Student: The target is the UPF0342 protein FD14_GL002476 from Lactobacillaceae: MADILATAGELRDQLASSEEFTALKAAYDAMKADQTAYDLFKDFQTVQLDLQQKQMQGQQLSEDDMKHAQELANKVGETDLIKALMDHEKGVNDLLAKLNAEITKPIQDLYRN

The starting nanobody, numbered sequentially along its chain, is: EVQLVESGGGLVQTGGSLRLSCTASGSIESFESMGWYRQVPGTQYELVAGISGVGTITYEDSVKGRFTISRDNAKNTLYLQMNSLKPEDTGMYYCAGKGYLPSYPSWGQGTQVTVSS

Structure prediction before any mutation:
Amino acid sequence: MADILATAGELRDQLASSEEFTALKAAYDAMKADQTAYDLFKDFQTVQLDLQQKQMQGQQLSEDDMKHAQELANKVGETDLIKALMDHEKGVNDLLAKLNAEITKPIQDLYRN
Amino acid sequence: EVQLVESGGGLVQTGGSLRLSCTASGSIESFESMGWYRQVPGTQYELVAGISGVGTITYEDSVKGRFTISRDNAKNTLYLQMNSLKPEDTGMYYCAGKGYLPSYPSWGQGTQVTVSS
Repeated sequence: MADILATAGELRDQLASSEEFTALKAAYDAMKADQTAYDLFKDFQTVQLDLQQKQMQGQQLSEDDMKHAQELANKVGETDLIKALMDHEKGVNDLLAKLNAEITKPIQDLYRN
Repeated sequence: EVQLVESGGGLVQTGGSLRLSCTASGSIESFESMGWYRQVPGTQYELVAGISGVGTITYEDSVKGRFTISRDNAKNTLYLQMNSLKPEDTGMYYCAGKGYLPSYPSWGQGTQVTVSS
């Protein structure tokens, strides 16, 4: 019987060497080299993680939280280095979505019926 | 990147029905989960209904049995069927999606639902 975790390790290694991940890493390194872009991106990440934690804990999201998140999203959308990074995040996200759909197909089929 | 646009809001009387649509500019399968939130300006946002990638559906207690969330992957659209509407359901309804990366969420701009007495 194949070890599912060993197979997952092979998938991880293929992801790490994929064109999608390599492009993401290059874009991240380019953004990180610009301190202003890097600081803004880290602020954006912090706010997104905070909102996600409140959602997972069943907490309501305040109007101020959402306004602040929108303000940071607007600044991020005006920053070329971060936009380039987020374009490559889309590539990796789409790959992860396809992998997840393939792996969880038996579960999805079970719940569909 | 992936933009979400809500539609289908409007004015309806108590007991009426509305169907909200949320159309994505890309594949909704790019989201690990999606959901509908609502808010009366000046108040907190509350999760109304959610659907995960594996099909798990969650409803806020006050809408159970009245609202139905669903999605059509071929049309890249998330729906919220709202039946037996009450004045308490009045608010701005937002579509949201959570991707597989921590910094990859999307939110729509909202559609107004107003339920009159």

Tutor: All structures and binding outcomes here are computed predictions, and none is a measurement.

Student: The binder's Ser30, in CDR1, hydrogen-bonds to target Asp94 and has a backbone hydrogen bond with Asn93. Does S30G weaken or strengthen the association?

Tutor: Neither, by prediction, so the starting design remains the reference, our best so far. Glycine keeps the backbone bond but loses the one to Asp94, which suggests the hydroxyl adds little.

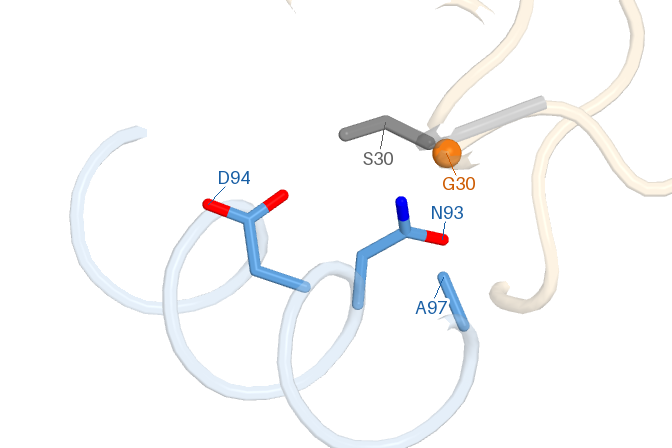
S30G beside target Asn93, Asp94 and Ala97, with the old side chain gray, the new residue orange and the target's residues blue. These views use one predicted model apiece and draw its polar contacts as dashes; the text goes by what most predictions agree on, which may be fewer bonds.

Student: In CDR3, Tyr100 lies against target Asn93, Leu96, Ala97 and Asn100, with a backbone hydrogen bond to Asn93 and another bond to Asn100. How would binding shift with Y100A?

Tutor: It is predicted to weaken greatly. No reliable binding position emerges, probably because a methyl group cannot cover the stretch of helix that the ring covers.

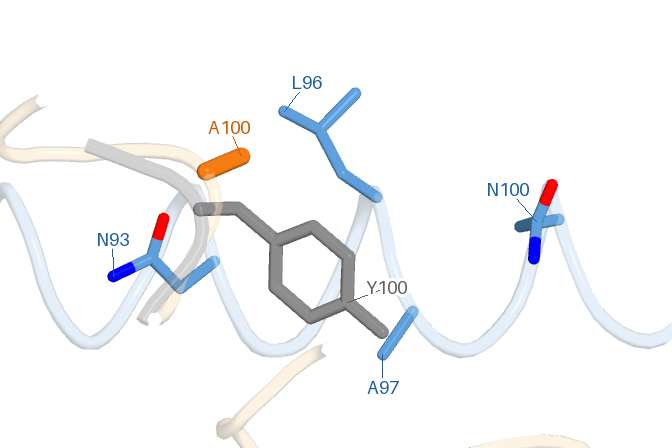
Y100A with target Asn93, Leu96, Ala97 and Asn100.

Student: Lys98 in CDR3 rests against target Gln52. K98S: good idea or bad idea for binding?

Tutor: Neither, really. Predicted binding holds steady, and the reference stays. Serine still touches Gln52, so lysine's length and charge seem unnecessary here.

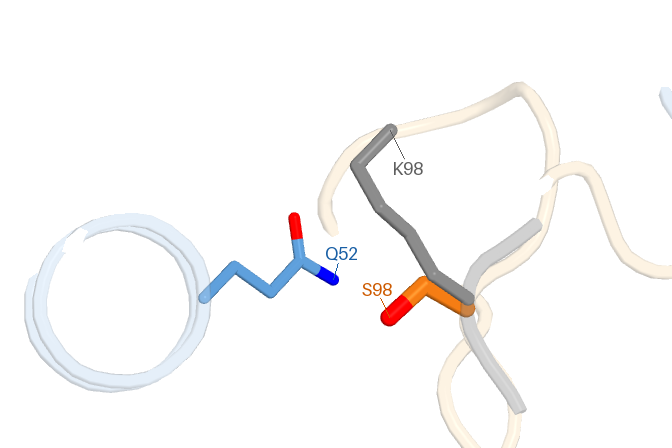
K98S beside target Gln52.

Student: Back to the binder's Tyr100, which covers target Leu96 and Ala97 and bonds to Asn100. Does Y100F weaken or strengthen the association?

Tutor: It does neither in the model. Phenylalanine loses the hydrogen bond to Asn100 but keeps the other contacts, and binder Tyr45 now touches target Glu63. Taken with the alanine result, this suggests the ring matters much more than its hydroxyl.

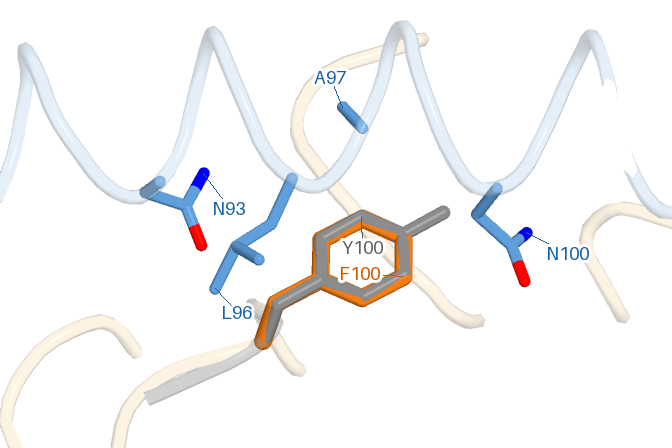
Y100F against target Asn93, Leu96, Ala97 and Asn100.

Student: Ser103 in CDR3 hydrogen-bonds to target Glu89. How would binding shift with S103T?

Tutor: No real shift is expected. Threonine preserves that bond and also reaches target Phe41 and Gln45, so its extra methyl apparently fits without adding much.

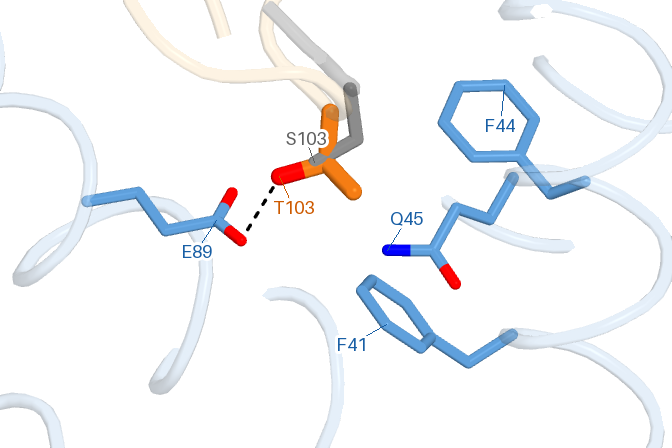
S103T among target Phe41, Phe44, Gln45 and Glu89.

Student: Glu32 in CDR1 has no consistent contact with the target. Is E32Q a good or bad idea?

Tutor: Neither; modelled binding stays level. Glutamine finds no lasting partner either, which probably explains why removing the charge matters so little.

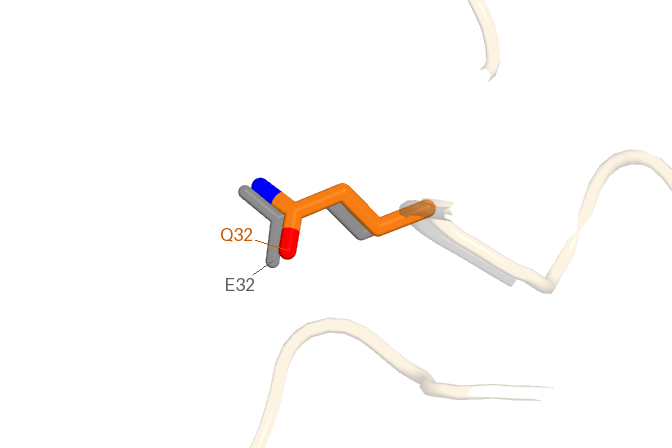
E32Q, with no target residue near enough to draw.

Student: Take the binder's Ser30 again, bonded to target Asn93 and Asp94. Does S30A weaken or strengthen binding?

Tutor: The prediction shows neither. Like glycine, alanine keeps only the backbone bond with Asn93, again suggesting that the bond to Asp94 is dispensable.

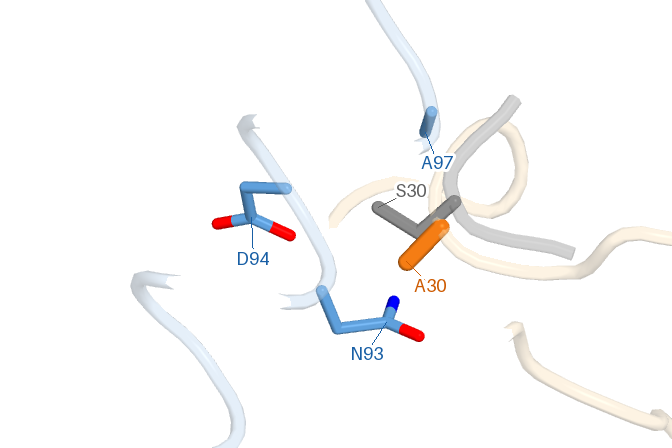
S30A near target Asn93, Asp94 and Ala97.

Student: Leu101 in CDR3 sits against target Glu89 and Asn93. How would binding respond to L101E?

Tutor: It is expected to weaken sharply. The binder can no longer be placed with confidence. Glutamate likely suffers from bringing a negative charge next to Glu89 and near the target's nonpolar Val92 and Leu96.

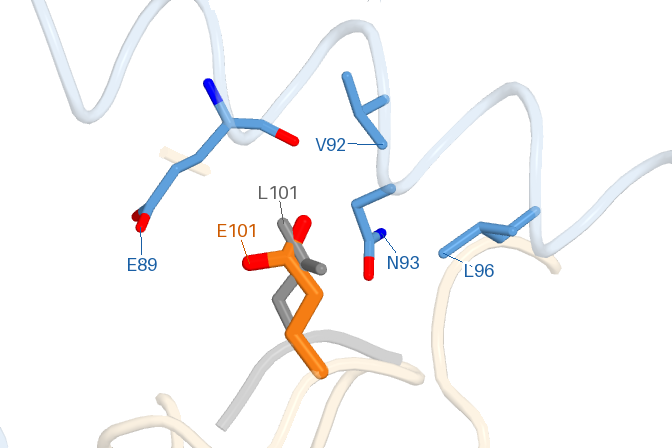
L101E laid onto the earlier design's pose, with target Glu89, Val92, Asn93 and Leu96.

Student: And L101D, putting a shorter acid where that leucine meets target Glu89 and Asn93: good idea or bad?

Tutor: Bad idea; predicted binding drops steeply. Again there is no dependable arrangement of the complex. Both acids fare poorly, which points to a site that prefers hydrocarbon to negative charge.

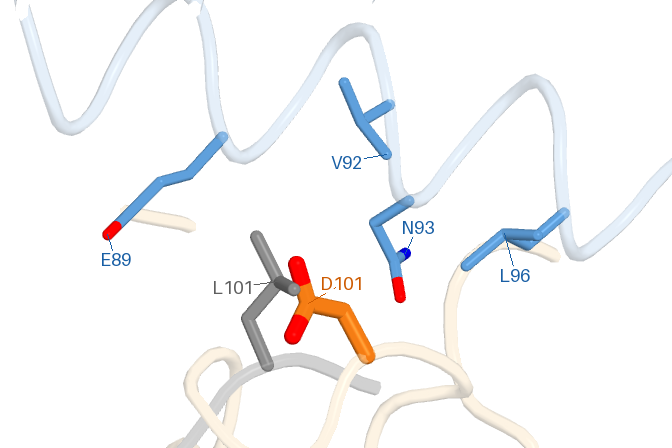
L101D with target Glu89, Val92, Asn93 and Leu96.

Student: Gly53 in CDR2 only grazes target Gln108. Does G53P weaken or strengthen the association?

Tutor: Neither, as computed. Proline brushes target Asn100 and Gln108, and this edge of the interface seems to accept a stiffer residue without benefiting.

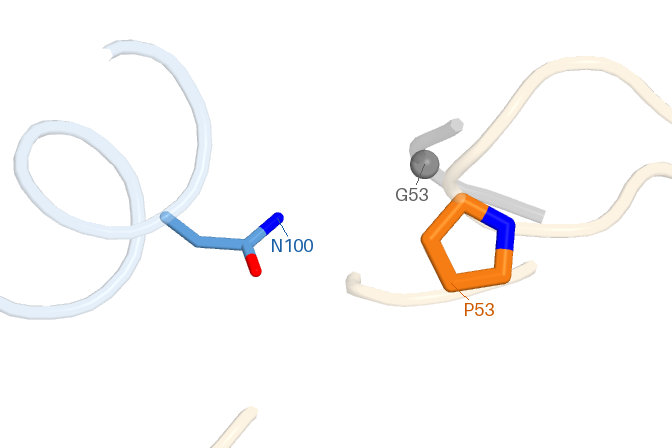
G53P near target Asn100.

Student: Its neighbor Val54 leans on target Thr104 and Ile107. How would binding shift with V54M?

Tutor: It is predicted to stay about the same. Methionine keeps both partners and adds target Gln108, but the longer reach appears to be worth little.

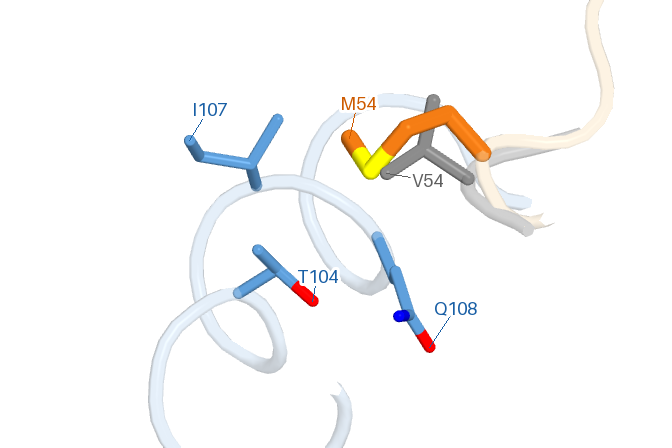
V54M beside target Thr104, Ile107 and Gln108.

Student: Tyr104 in CDR3 lies along target Lys90 and Asn93. Y104D: good idea or bad?

Tutor: Bad idea; modelled binding drops. The binder's placement becomes uncertain. Aspartate could in principle pair with Lys90, but it probably cannot replace the ring's broad surface, and target Glu89 may repel it.

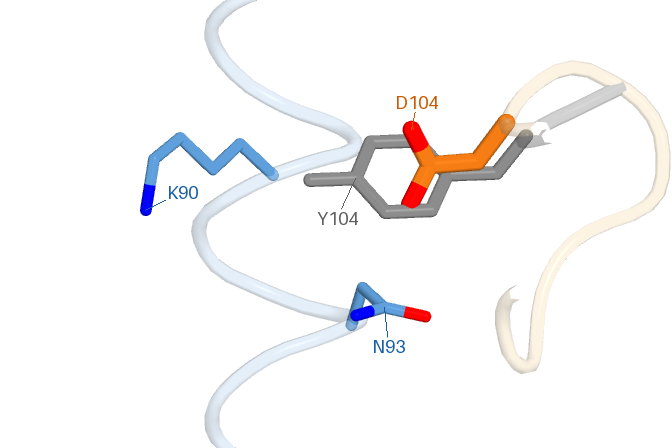
Y104D with target Lys90 and Asn93.

Student: Pro105 in CDR3 touches target Gln48. Does P105Y weaken or strengthen the association?

Tutor: It strengthens it greatly in the prediction, and this variant becomes the reference. Tyr105 spreads over target Leu51, Gln52 and Gln55, hydrogen-bonds to Gln55 and makes a backbone bond with Gln48. The ring probably fills space that proline leaves empty, while the backbone gains an amide hydrogen and more freedom.

Elsewhere, binder Leu101 gains a backbone bond with target Asn93, and binder Tyr45 and Ser103 meet target Glu63 and Leu49, respectively. Hydrogen bonds from binder Tyr37 to target Gln55 and from binder Tyr100 to target Asn100 disappear.

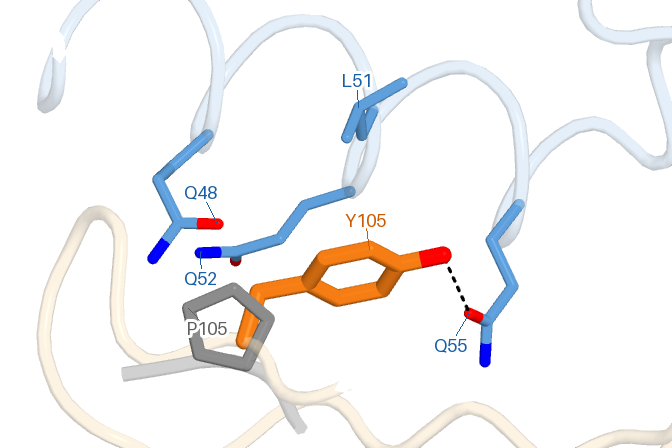
P105Y among target Gln48, Leu51, Gln52 and Gln55.

Student: In this reference, Leu101 contacts target Glu89, Val92, Asn93 and Leu96. How would binding shift with L101V?

Tutor: It is predicted to weaken greatly. Valine keeps the backbone bond with Asn93 and most contacts but loses Leu96. Binder Glu1 also leaves target Met86, although binder Tyr100 regains its bond to target Asn100. Being nonpolar seems insufficient here without leucine's reach.

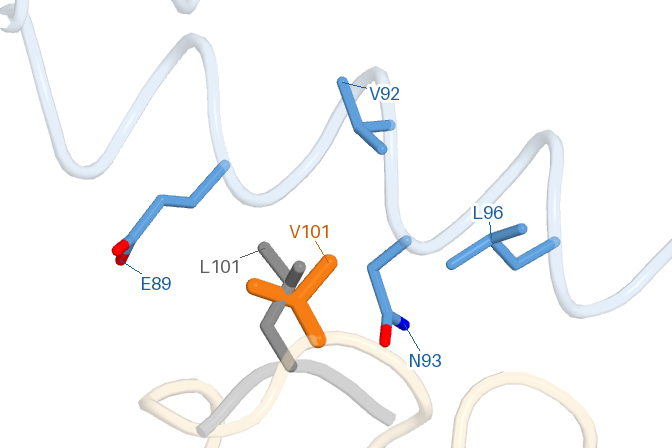
L101V beside target Glu89, Val92, Asn93 and Leu96.

Student: Glu29 in CDR1 makes only glancing contact with target Ala97. Is E29L a good or bad idea?

Tutor: Bad idea; computed binding falls. Leucine touches Ala97 just as lightly, and binder Ser103 loses contact with target Leu49. The local contacts don't explain the drop.

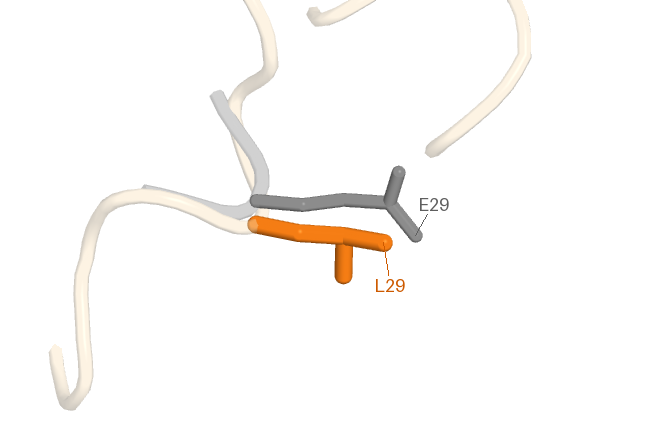
E29L, with no target residue close enough to show.

Student: The binder's Ser103 now rests on target Gln45 and Leu49 and has a backbone bond with Gln48. Does S103P weaken or strengthen binding?

Tutor: It weakens it severely in the model, leaving no trustworthy bound arrangement. Threonine is tolerated at an earlier step, so the likely trouble is proline's rigid backbone and missing amide hydrogen, which could disturb the loop's shape and bonding.

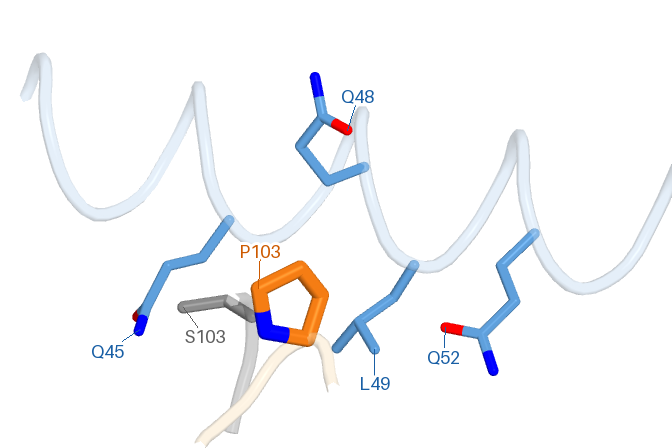
S103P with target Gln45, Gln48, Leu49 and Gln52.

Student: The binder's Lys98 now touches target Gln52 and Met56. How would binding shift if this reference took on K98S?

Tutor: It is expected to strengthen, and the variant becomes the reference, keeping Tyr105. Ser98 hydrogen-bonds to target Gln52, which also gains backbone bonds with binder Ser103 and Tyr104. Binder Trp107 reaches target Phe44, while binder Tyr100 keeps its backbone bond with target Asn93 but no longer rests against it.

The same substitution makes no real difference before P105Y, so its value depends on context. Perhaps, with Tyr105 in place, the smaller serine lets the loop close around Gln52.

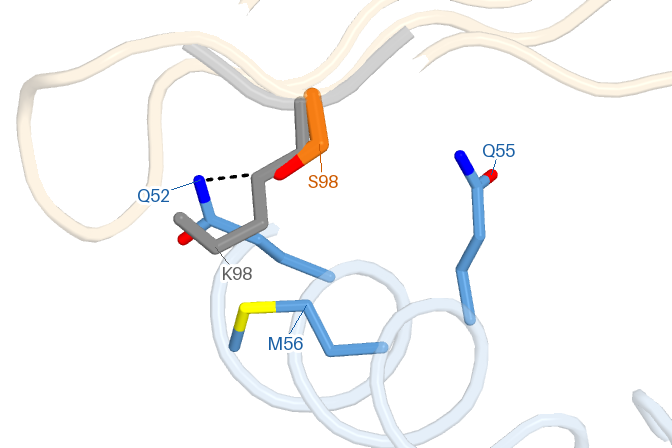
K98S near target Gln52, Gln55 and Met56.

Student: The binder's Val54 now lies against target Gln108. V54S: good idea or bad?

Tutor: Neither, really. Predicted binding holds, and the reference keeps valine. Serine has no persistent target contact, so, together with the methionine result, this suggests the position contributes little.

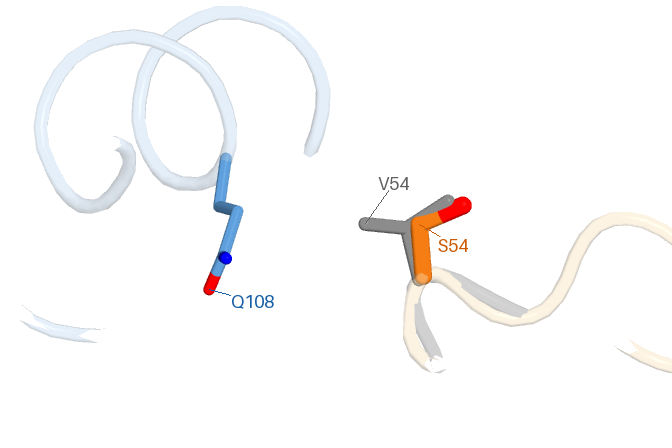
V54S beside target Gln108.

Student: Which design comes out best overall?

Tutor: The one carrying P105Y and K98S, which has a confidently modelled interface and is predicted to bind far better than the start: EVQLVESGGGLVQTGGSLRLSCTASGSIESFESMGWYRQVPGTQYELVAGISGVGTITYEDSVKGRFTISRDNAKNTLYLQMNSLKPEDTGMYYCAGSGYLPSYYSWGQGTQVTVSS

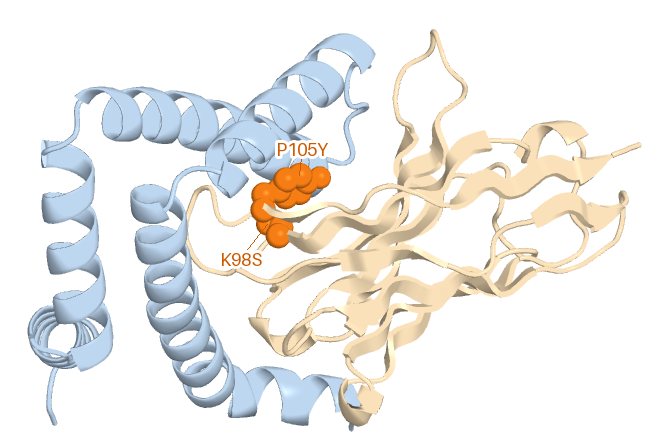
The whole final complex, with the target pale blue, the binder pale orange and the substituted Ser98 and Tyr105 side chains as orange spheres.

Student: What does this target want from a binder?

Tutor: The predictions favor a CDR3 that engages two helical stretches. Against target Gln48 to Gln55, they favor tyrosine at binder position 105 and, alongside it, serine at 98, with the loop's backbone bonding to the glutamines. Position 103 suits serine, or threonine in the starting design. Against target Glu89 to Asn100, they favor an aromatic ring at binder position 100, leucine at 101 and tyrosine at 104.

The framework also takes part, with Gln39 bonding to target Glu63, Tyr45 pairing backbones with target Leu61, and Trp107 nestling against target Phe44, Leu51 and Met66, though no step tests these positions. Binder positions 30, 32, 53 and 54 tolerate the substitutions tried without gaining from them.

The predictions argue against removing the ring at 100, shortening Leu101, placing acids at 101 or 104, putting proline at 103 and, for unclear reasons, replacing Glu29 with leucine.